Designing a minibinder for Gp196

The target is Gp196 from Wphvirus: MRQQKETSICLICEEFNQDTLTLTKSSNTSDLKLEFVFIRDVKGSRHKRIKYTLLLDKKEENILYDYIDGVNSDNSIRFDDGANDLEISLNNWNRTITLSINSNDIIASQDNKQTILDLLDWRM

The starting binder is: MSKELVKKLEEEADKVADKVAEELEKEGLKYTPIVIEAKDENGNSLFLYAIIYVNGDDIDVDVQIFPDDVSPEKKEERRKRALEEVKEEIKKQ

Predicted structure:
Amino acid sequence: MRQQKETSICLICEEFNQDTLTLTKSSNTSDLKLEFVFIRDVKGSRHKRIKYTLLLDKKEENILYDYIDGVNSDNSIRFDDGANDLEISLNNWNRTITLSINSNDIIASQDNKQTILDLLDWRM
Amino acid sequence: MSKELVKKLEEEADKVADKVAEELEKEGLKYTPIVIEAKDENGNSLFLYAIIYVNGDDIDVDVQIFPDDVSPEKKEERRKRALEEVKEEIKKQ
């Protein structure tokens, strides 16, 4: 029986380092999985982890690749599946990548660009 | 899709999650799905589906939001996928 293989990277939000975005590619699917986790404090010592999961197909993945690689120089790119609104923008002034799901932001350093591109090129 | 309506749904889910987590612990249950609906001024609905489960000291809330024009079959497929992922996460514990 063959085990599933997958690889992932985790982007940590710079000013709110409890919040993360994990990008995962799996040998079993062609889709890119995005898992956003936002931490909310609850009364007492308990925390809530609010998680959104999105899948990007290969066409959307290629759009992301071209944007991160700089082939596409637009101010932002946007993926809208009718319910969830994902917007991704590069800010070259402060060297950030903002990934926003339904107006909830993960702001990561552009130092992550190559790590993202390497993931998108990952072959099983 | 209205950003105000999405925010309203997210805030309501946040409040409900606290209450539901208490009930899960009292009942000895691991998880439960919830559904919340909100309507905009034009009568269009957004639905928030969440699976709430207690993970040690944390409450995990796996959220999906759908407008009412998404087909019932697509909603059910995404709900089933989300539920299976939660079940797998619980098994790891």
């Amino acid at each position: 029986m063959r085990q599933q293989k997958e690889t992932s990277i985790c982007l940590i939000c710079e000013e709110f380092n409890q919040d993360t975005l994990t990008l995962t590619k799996s040998s079993n699917t062609s889709d890119l999985k995005l898992e956003f986790v936002f931490i909310r404090d609850v009364k007492g010592s308990r925390h809530k982890r609010i998680k959104y999961t999105l899948l990007l197909d290969k066409k959307e993945e290629n759009i992301l690749y071209d944007y991160i690689d700089g082939v596409n120089s637009d101010n932002s790119i946007r993926f809208d599946d009718g319910a969830n609104d994902l917007e991704i923008s590069l800010n070259n002034w402060n060297r950030t990548i903002t990934l926003s799901i339904n107006s909830n932001d993960i702001i990561a350093s552009q130092d992550n660009k190559q790590t993202i591109l390497d993931l998108l090129d990952w072959r099983m | 899709m209205s950003k105000e309506l999405v925010k309203k749904l997210e805030e309501e889910a946040d409040k409900v999650a606290d209450k539901v987590a208490e009930e899960l612990e009292k009942e000895g249950l691991k998880y439960t799905p919830i559904v919340i609906e909100a309507k905009d001024e034009n009568g269009n609905s957004l639905f928030l589906y969440a699976i709430i489960y207690v993970n040690g000291d944390d409450i995990d809330v796996d959220v999906q939001i759908f407008p009412d024009d998404v087909s019932p079959e697509k909603k059910e497929e995404r709900r089933k996928r989300a539920l299976e992922e939660v079940k797998e996460e619980i098994k790891k514990q």

All structures and changes in binding described here come from prediction, and none has been measured.

What happens when the binder's methionine 1 goes to phenylalanine and isoleucine 65 to threonine? The design is a much poorer predicted binder, with no reliable placement on the target. Met1 has no lasting contact, while Ile65, on the third strand, grazes the target's Ala83, Asn84 and Asn102. Polar threonine may suit that spot badly, but the two edits cannot be separated.

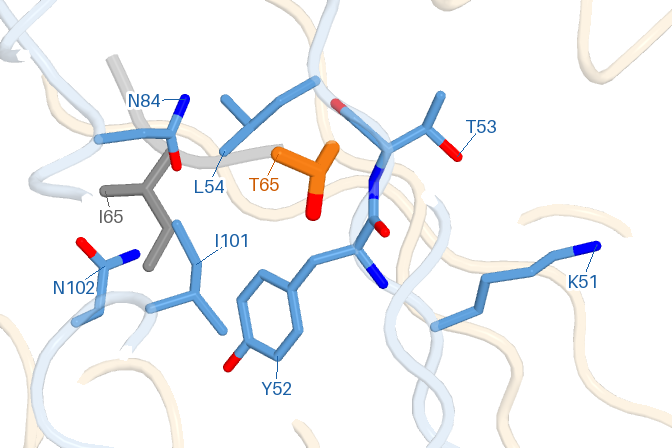
Isoleucine 65 to threonine, overlaid on the earlier pose near the target's Tyr52, Asn84 and Asn102, with the old side chain gray, the new one orange and target residues blue. Throughout, dashed lines are the polar contacts of just the one model drawn; only those that persist from model to model count as bonds in the text.

How does changing valine 61 to aspartate, on the third strand, turn out? It gives a far poorer predicted binder. Val61 pairs its backbone with the target's Arg49 and Lys51 and rests its side chain on Ile50. The aspartate design finds no dependable pose, probably because a charge is costly against that nonpolar neighbor.

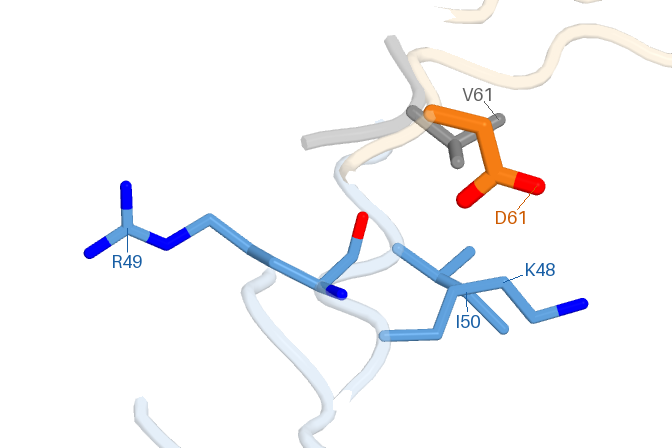
Valine 61 to aspartate, beside the target's Lys48, Arg49 and Ile50.

What about leucine 46 to valine in the second strand, with glutamate 85 to aspartate in the second helix? This is a better predicted binder and becomes the incumbent. Position 46 has no steady contact either way, and shortening Glu85 removes its light touch on the target's Lys33 and Thr53. Elsewhere, the binder's Tyr53 and Asp60 gain contacts with the target's Lys51, and Asp58 forms a salt bridge with Arg49. The benefit may be indirect and belongs to neither edit in particular.

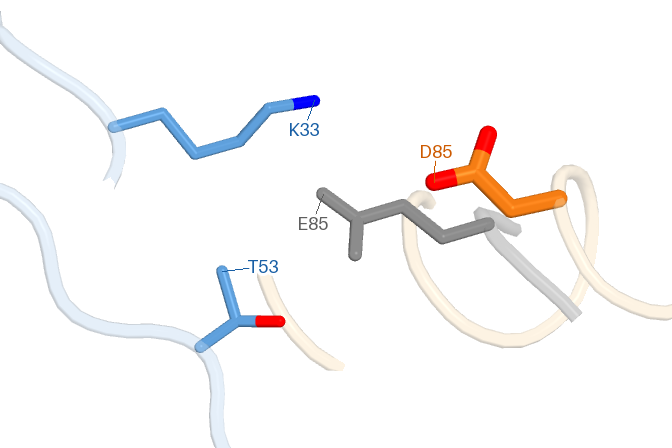
Glutamate 85 to aspartate, near the target's Lys33 and Thr53.

What comes of aspartate 60 to alanine, on the third strand? A much better predicted binder results, and it takes over as incumbent. Asp60 forms salt bridges with the target's Arg49 and Lys51, whereas alanine only brushes Arg49. That arginine now bonds with the binder's Asp62 and Tyr53, letting go of Asp58, while Tyr53 leaves Lys51. The binder's Val63 also gains a backbone hydrogen bond to the target's Thr53. Perhaps aspartates at 58, 60 and 62 crowd one another, and removing the middle one lets the strands pair further.

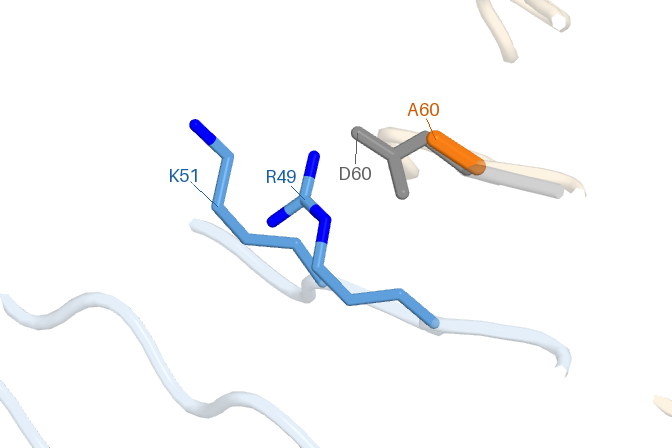
Aspartate 60 to alanine, facing the target's Arg49 and Lys51.

How does the design fare with isoleucine 65 to phenylalanine? It is a far poorer predicted binder than the incumbent. Ile65 lies against the target's Tyr52 and hydrogen-bonds to Asn84 through a backbone group. Phenylalanine keeps Tyr52, reaches Asn102 and pairs with Ala83 instead. Meanwhile, the binder's Lys3 loses its salt bridge to the target's Asp85, and Val6 leaves Ala83. The ring seems to shift the first helix, and the new contacts do not compensate.

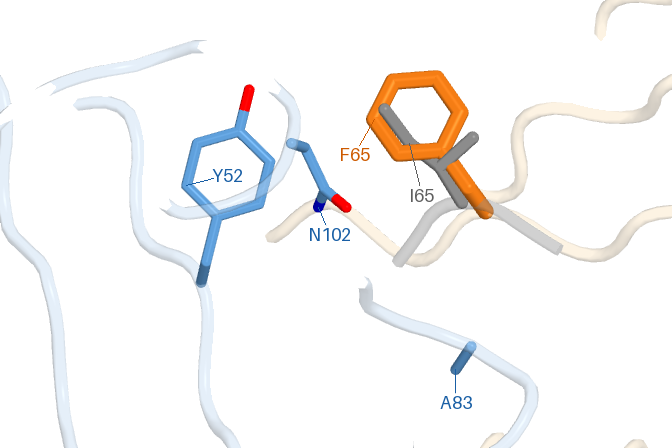
Phenylalanine replacing isoleucine 65 among the target's Tyr52, Ala83 and Asn102, with the old binder overlaid on the new pose.

What is the effect of arginine 78 to lysine, in the binder's second helix? The edit makes a poorer predicted binder. Arginine packs against the target's Leu55, while lysine moves to Asp81 and Ala83, forming a salt bridge with the former. The binder's Val6 loses its packing and Asp62 its bridge to Arg49. Keeping the positive charge appears insufficient without arginine's length and shape.

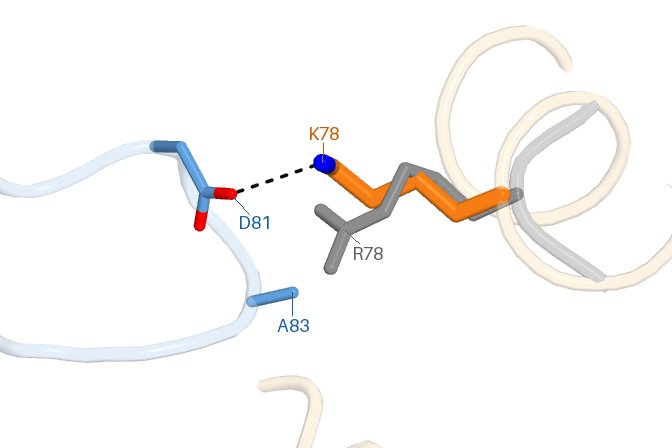
Lysine replacing arginine 78 near the target's Asp81 and Ala83, with the old binder overlaid on the new pose.

Where do lysine 3 to arginine and isoleucine 59 to aspartate lead together? They produce a much poorer predicted binder, whose position on the target is uncertain. In the incumbent, Lys3 of the first helix bridges to the target's Asp85. Ile59, on the third strand, packs against the target's Arg46 and Lys48 and pairs its backbone with His47 and Arg49. Aspartate is the more drastic chemical change, though either edit could contribute.

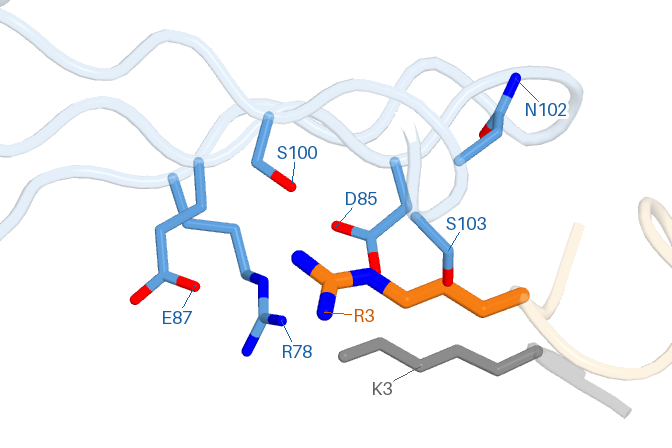
Lysine 3 to arginine, near the target's Arg78, Asp85 and Asn102.

And isoleucine 59 to glutamate on its own? This design is a far poorer predicted binder, with no convincing pose. An acid might seem a natural partner for the target's Arg46 and Lys48, but those side chains have long hydrocarbon stems. Isoleucine's nonpolar packing against them probably matters more than matching their charge.

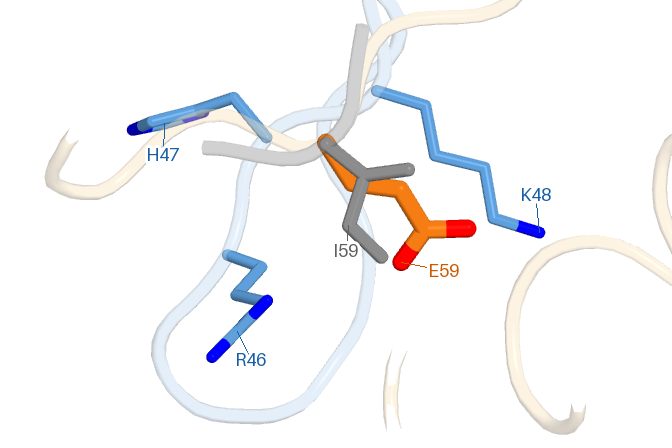
Isoleucine 59 to glutamate, beside the target's Arg46, His47 and Lys48.

What follows from tyrosine 53 to asparagine with proline 67 to glycine? The pair yields a much poorer predicted binder that cannot be docked with confidence. Tyr53, on the second strand, hydrogen-bonds to the target's Arg49, and Pro67 sits in a loop against the target's Asp81, Gly82 and Ala83. Asparagine has less reach, and glycine gives up both packing surface and rigidity, so either could be responsible.

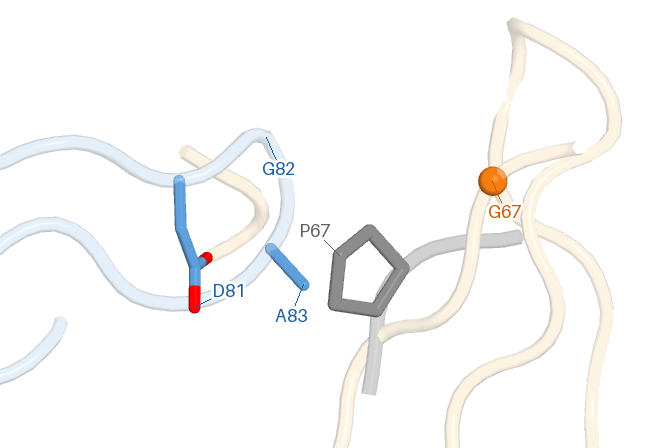
Proline 67 to glycine, overlaid on the earlier pose by the target's Asp81, Gly82 and Ala83.

How do glutamate 10 to tyrosine and aspartate 85 to methionine perform? Together they make a far poorer predicted binder, without a trustworthy pose. Glu10, in the first helix, both packs against and hydrogen-bonds to the target's Tyr52, an arrangement that a bulky ring could upset. The binder's Asp85 has no steady contact to lose, but its edit cannot be cleared.

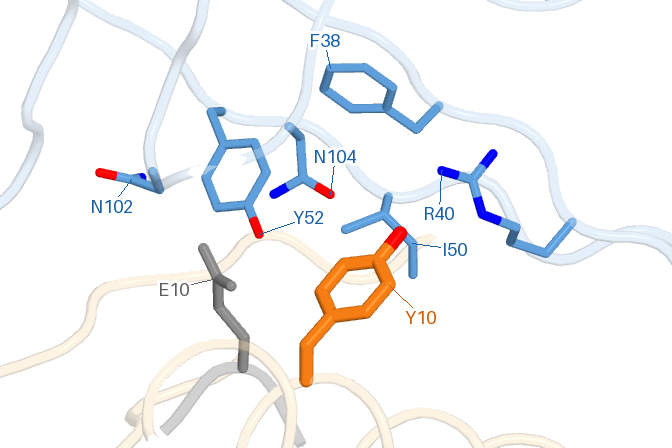
Glutamate 10 to tyrosine, near the target's Ile50, Tyr52, Asn102 and Asn104.

What do lysine 3 to tyrosine and glutamate 25 to asparagine do in the first helix? The result is a much poorer predicted binder, and no clear binding position emerges. Lys3 bridges to the target's Asp85 and Glu25 to its Arg46. Neutral replacements can form neither salt bridge, which may loosen both ends of the helix, although the share of each is unknown.

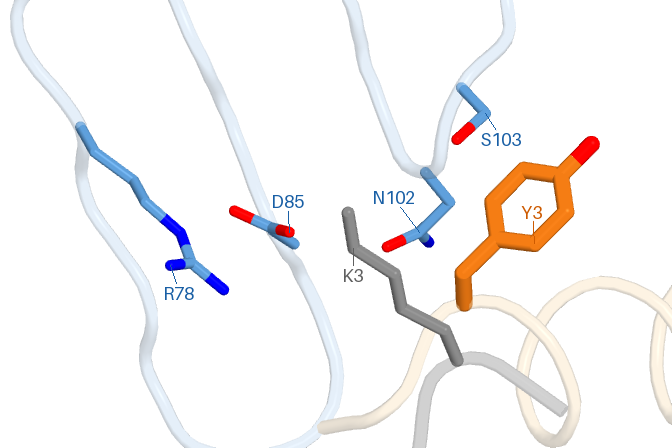
Lysine 3 to tyrosine, overlaid on the earlier pose near the target's Arg78 and Asp85.

How does glycine 56 to asparagine, in a loop, work alongside valine 61 to leucine? The design is about as good a predicted binder as the incumbent, which stays. Position 56 loses a faint contact with the target's Arg46. Leu61 keeps the backbone pairing and the packing on Ile50, though not on Lys48, and the binder's Tyr53 releases Arg49. Set beside the aspartate result, this suggests that position 61 needs nonpolar character more than one exact shape.

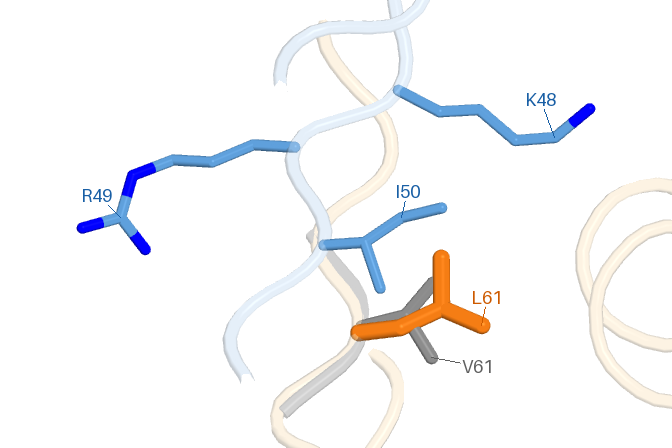
Valine 61 to leucine, beside the target's Lys48, Arg49 and Ile50.

What if serine 2 goes to glutamine and arginine 78 to tyrosine? That makes a far poorer predicted binder. Ser2 skims the target's Gly82 and the binder's Arg78 rests on Leu55, but neither replacement holds a steady contact. The binder's Val6 also comes away from the target's Ala83. Losing Leu55 echoes the lysine design, though the glutamine may play a part.

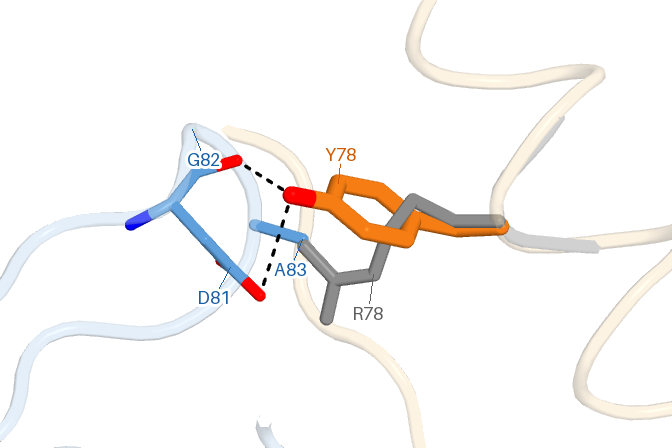
Tyrosine replacing arginine 78 near the target's Asp81, Gly82 and Ala83, with the old binder overlaid on the new pose.

How does arginine 78 to methionine compare with the incumbent? It is a much poorer predicted binder and has no well-defined pose. Methionine looks a reasonable partner for the target's Leu55, so that contact alone does not explain the result. Given the lysine outcome, arginine's reach and flat, charged tip may both matter.

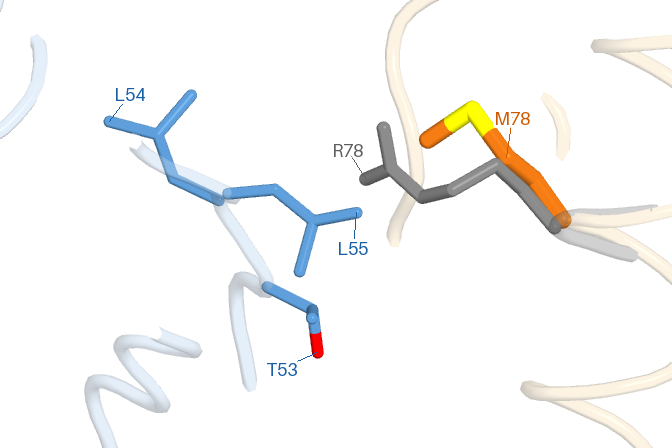
Arginine 78 to methionine, overlaid on the earlier pose by the target's Thr53, Leu54 and Leu55.

What does isoleucine 59 to valine bring? It leaves a far poorer predicted binder. Valine retains the backbone pairing and the contact with the target's Arg46, but no longer packs on Lys48. The binder's Asp14 and Val61 also lose contacts with Lys48, and Val63 loses its backbone bond to Thr53. With the acidic variants in mind, this site appears to need both isoleucine's nonpolar surface and its size.

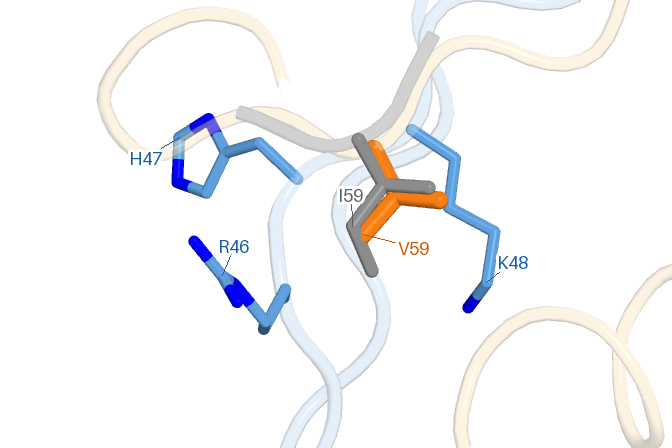
Isoleucine 59 to valine, beside the target's Arg46, His47 and Lys48.

What is the outcome of alanine 60 to isoleucine with aspartate 62 to glutamate? A much poorer predicted binder emerges. Ile60 packs more fully on the target's Arg49. Glu62 still touches Lys51, but trades aspartate's salt bridges with Arg49 and Lys51 for a hydrogen bond to Thr53. The binder's Lys3 loses its salt bridge too. The missing charge pairs are a plausible cause, but either edit could have displaced them.

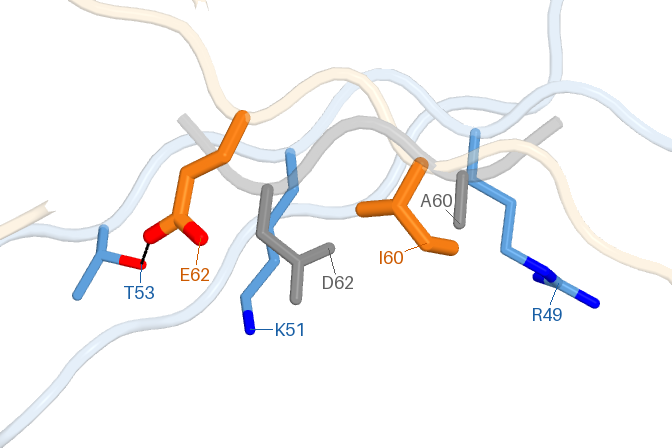
Aspartate 62 to glutamate and alanine 60 to isoleucine, facing the target's Arg49, Lys51 and Thr53.

What happens with valine 63 to arginine, on the third strand? This is a far poorer predicted binder. Val63 packs on the target's Tyr52 and pairs its backbone with Lys51 and Thr53. Arginine adds packing on Ile50 and a hydrogen bond to Tyr52, but drops the Thr53 pairing. The binder's Ile59, Asp62 and Ile65 each lose a contact as well, suggesting that the long, charged side chain disturbs the whole strand.

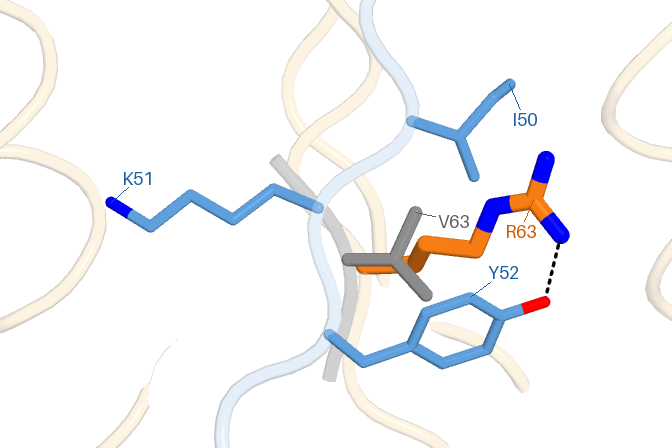
Valine 63 to arginine, beside the target's Ile50, Lys51 and Tyr52.

How does valine 63 to isoleucine do, combined with aspartate 85 to glutamate? The design is a better predicted binder and replaces the incumbent. Ile63 preserves valine's backbone bonds and its packing on the target's Tyr52, with slightly more nonpolar surface. The restored Glu85 reaches the target's Lys33 for a salt bridge, although it also nears the like-charged Glu35. The binder's Val6 and Pro67 each shed a contact. Either edit could account for the gain.

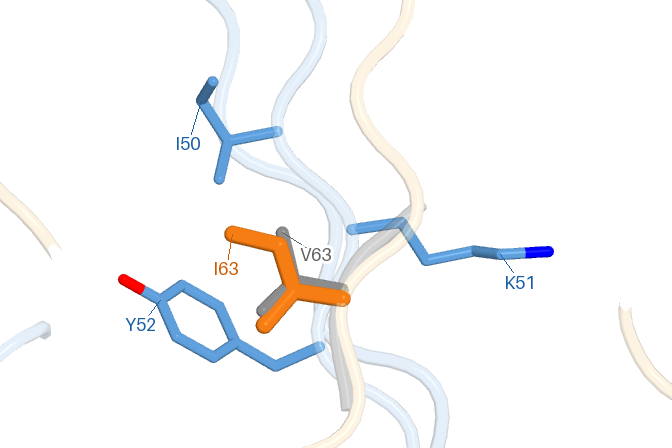
Valine 63 to isoleucine, beside the target's Ile50, Lys51 and Tyr52.

That design is the best overall and a far better predicted binder than the start. It carries leucine 46 to valine, aspartate 60 to alanine and valine 63 to isoleucine, with position 85 back at glutamate.

Its sequence is: MSKELVKKLEEEADKVADKVAEELEKEGLKYTPIVIEAKDENGNSVFLYAIIYVNGDDIAVDIQIFPDDVSPEKKEERRKRALEEVKEEIKKQ

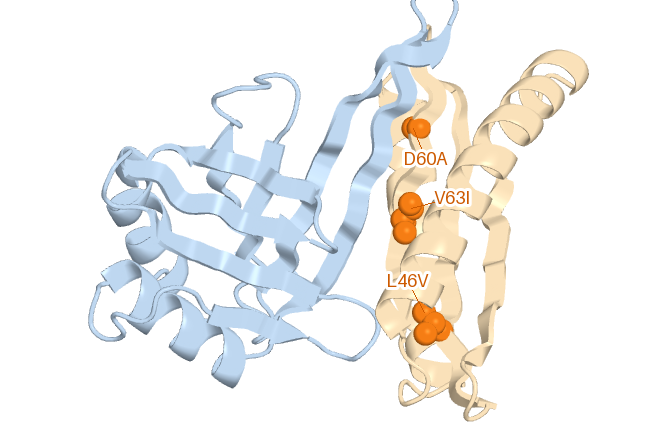
The final complex, with the target pale blue, the binder pale orange and side chains that differ from the start as orange spheres.

The predictions favor a binder whose third strand pairs with the target from His47 to Thr53. One face of that strand should be aliphatic: isoleucine at 59 against the target's Arg46 and Lys48, valine or leucine at 61 against Ile50, isoleucine or valine at 63 against Tyr52, and isoleucine at 65. On the other face, they favor a small alanine at 60, with Asp62 meeting the target's Arg49 and Lys51.

Around this strand, the favored design keeps the binder's Arg78 on the target's Leu55 and Pro67 on the loop around Ala83. Its first helix sets Lys3 against the target's Asp85, Glu10 against Tyr52, Asp14 and Asp18 against Lys48, and Glu25 against Arg46, though none of these helix contacts is tested alone. The predictions argue against charge at binder positions 59, 61 and 63, a smaller residue at 59, a bulky ring at 65 and replacing Arg78. A new salt bridge or hydrogen bond is not expected to help if it costs strand pairing or close packing.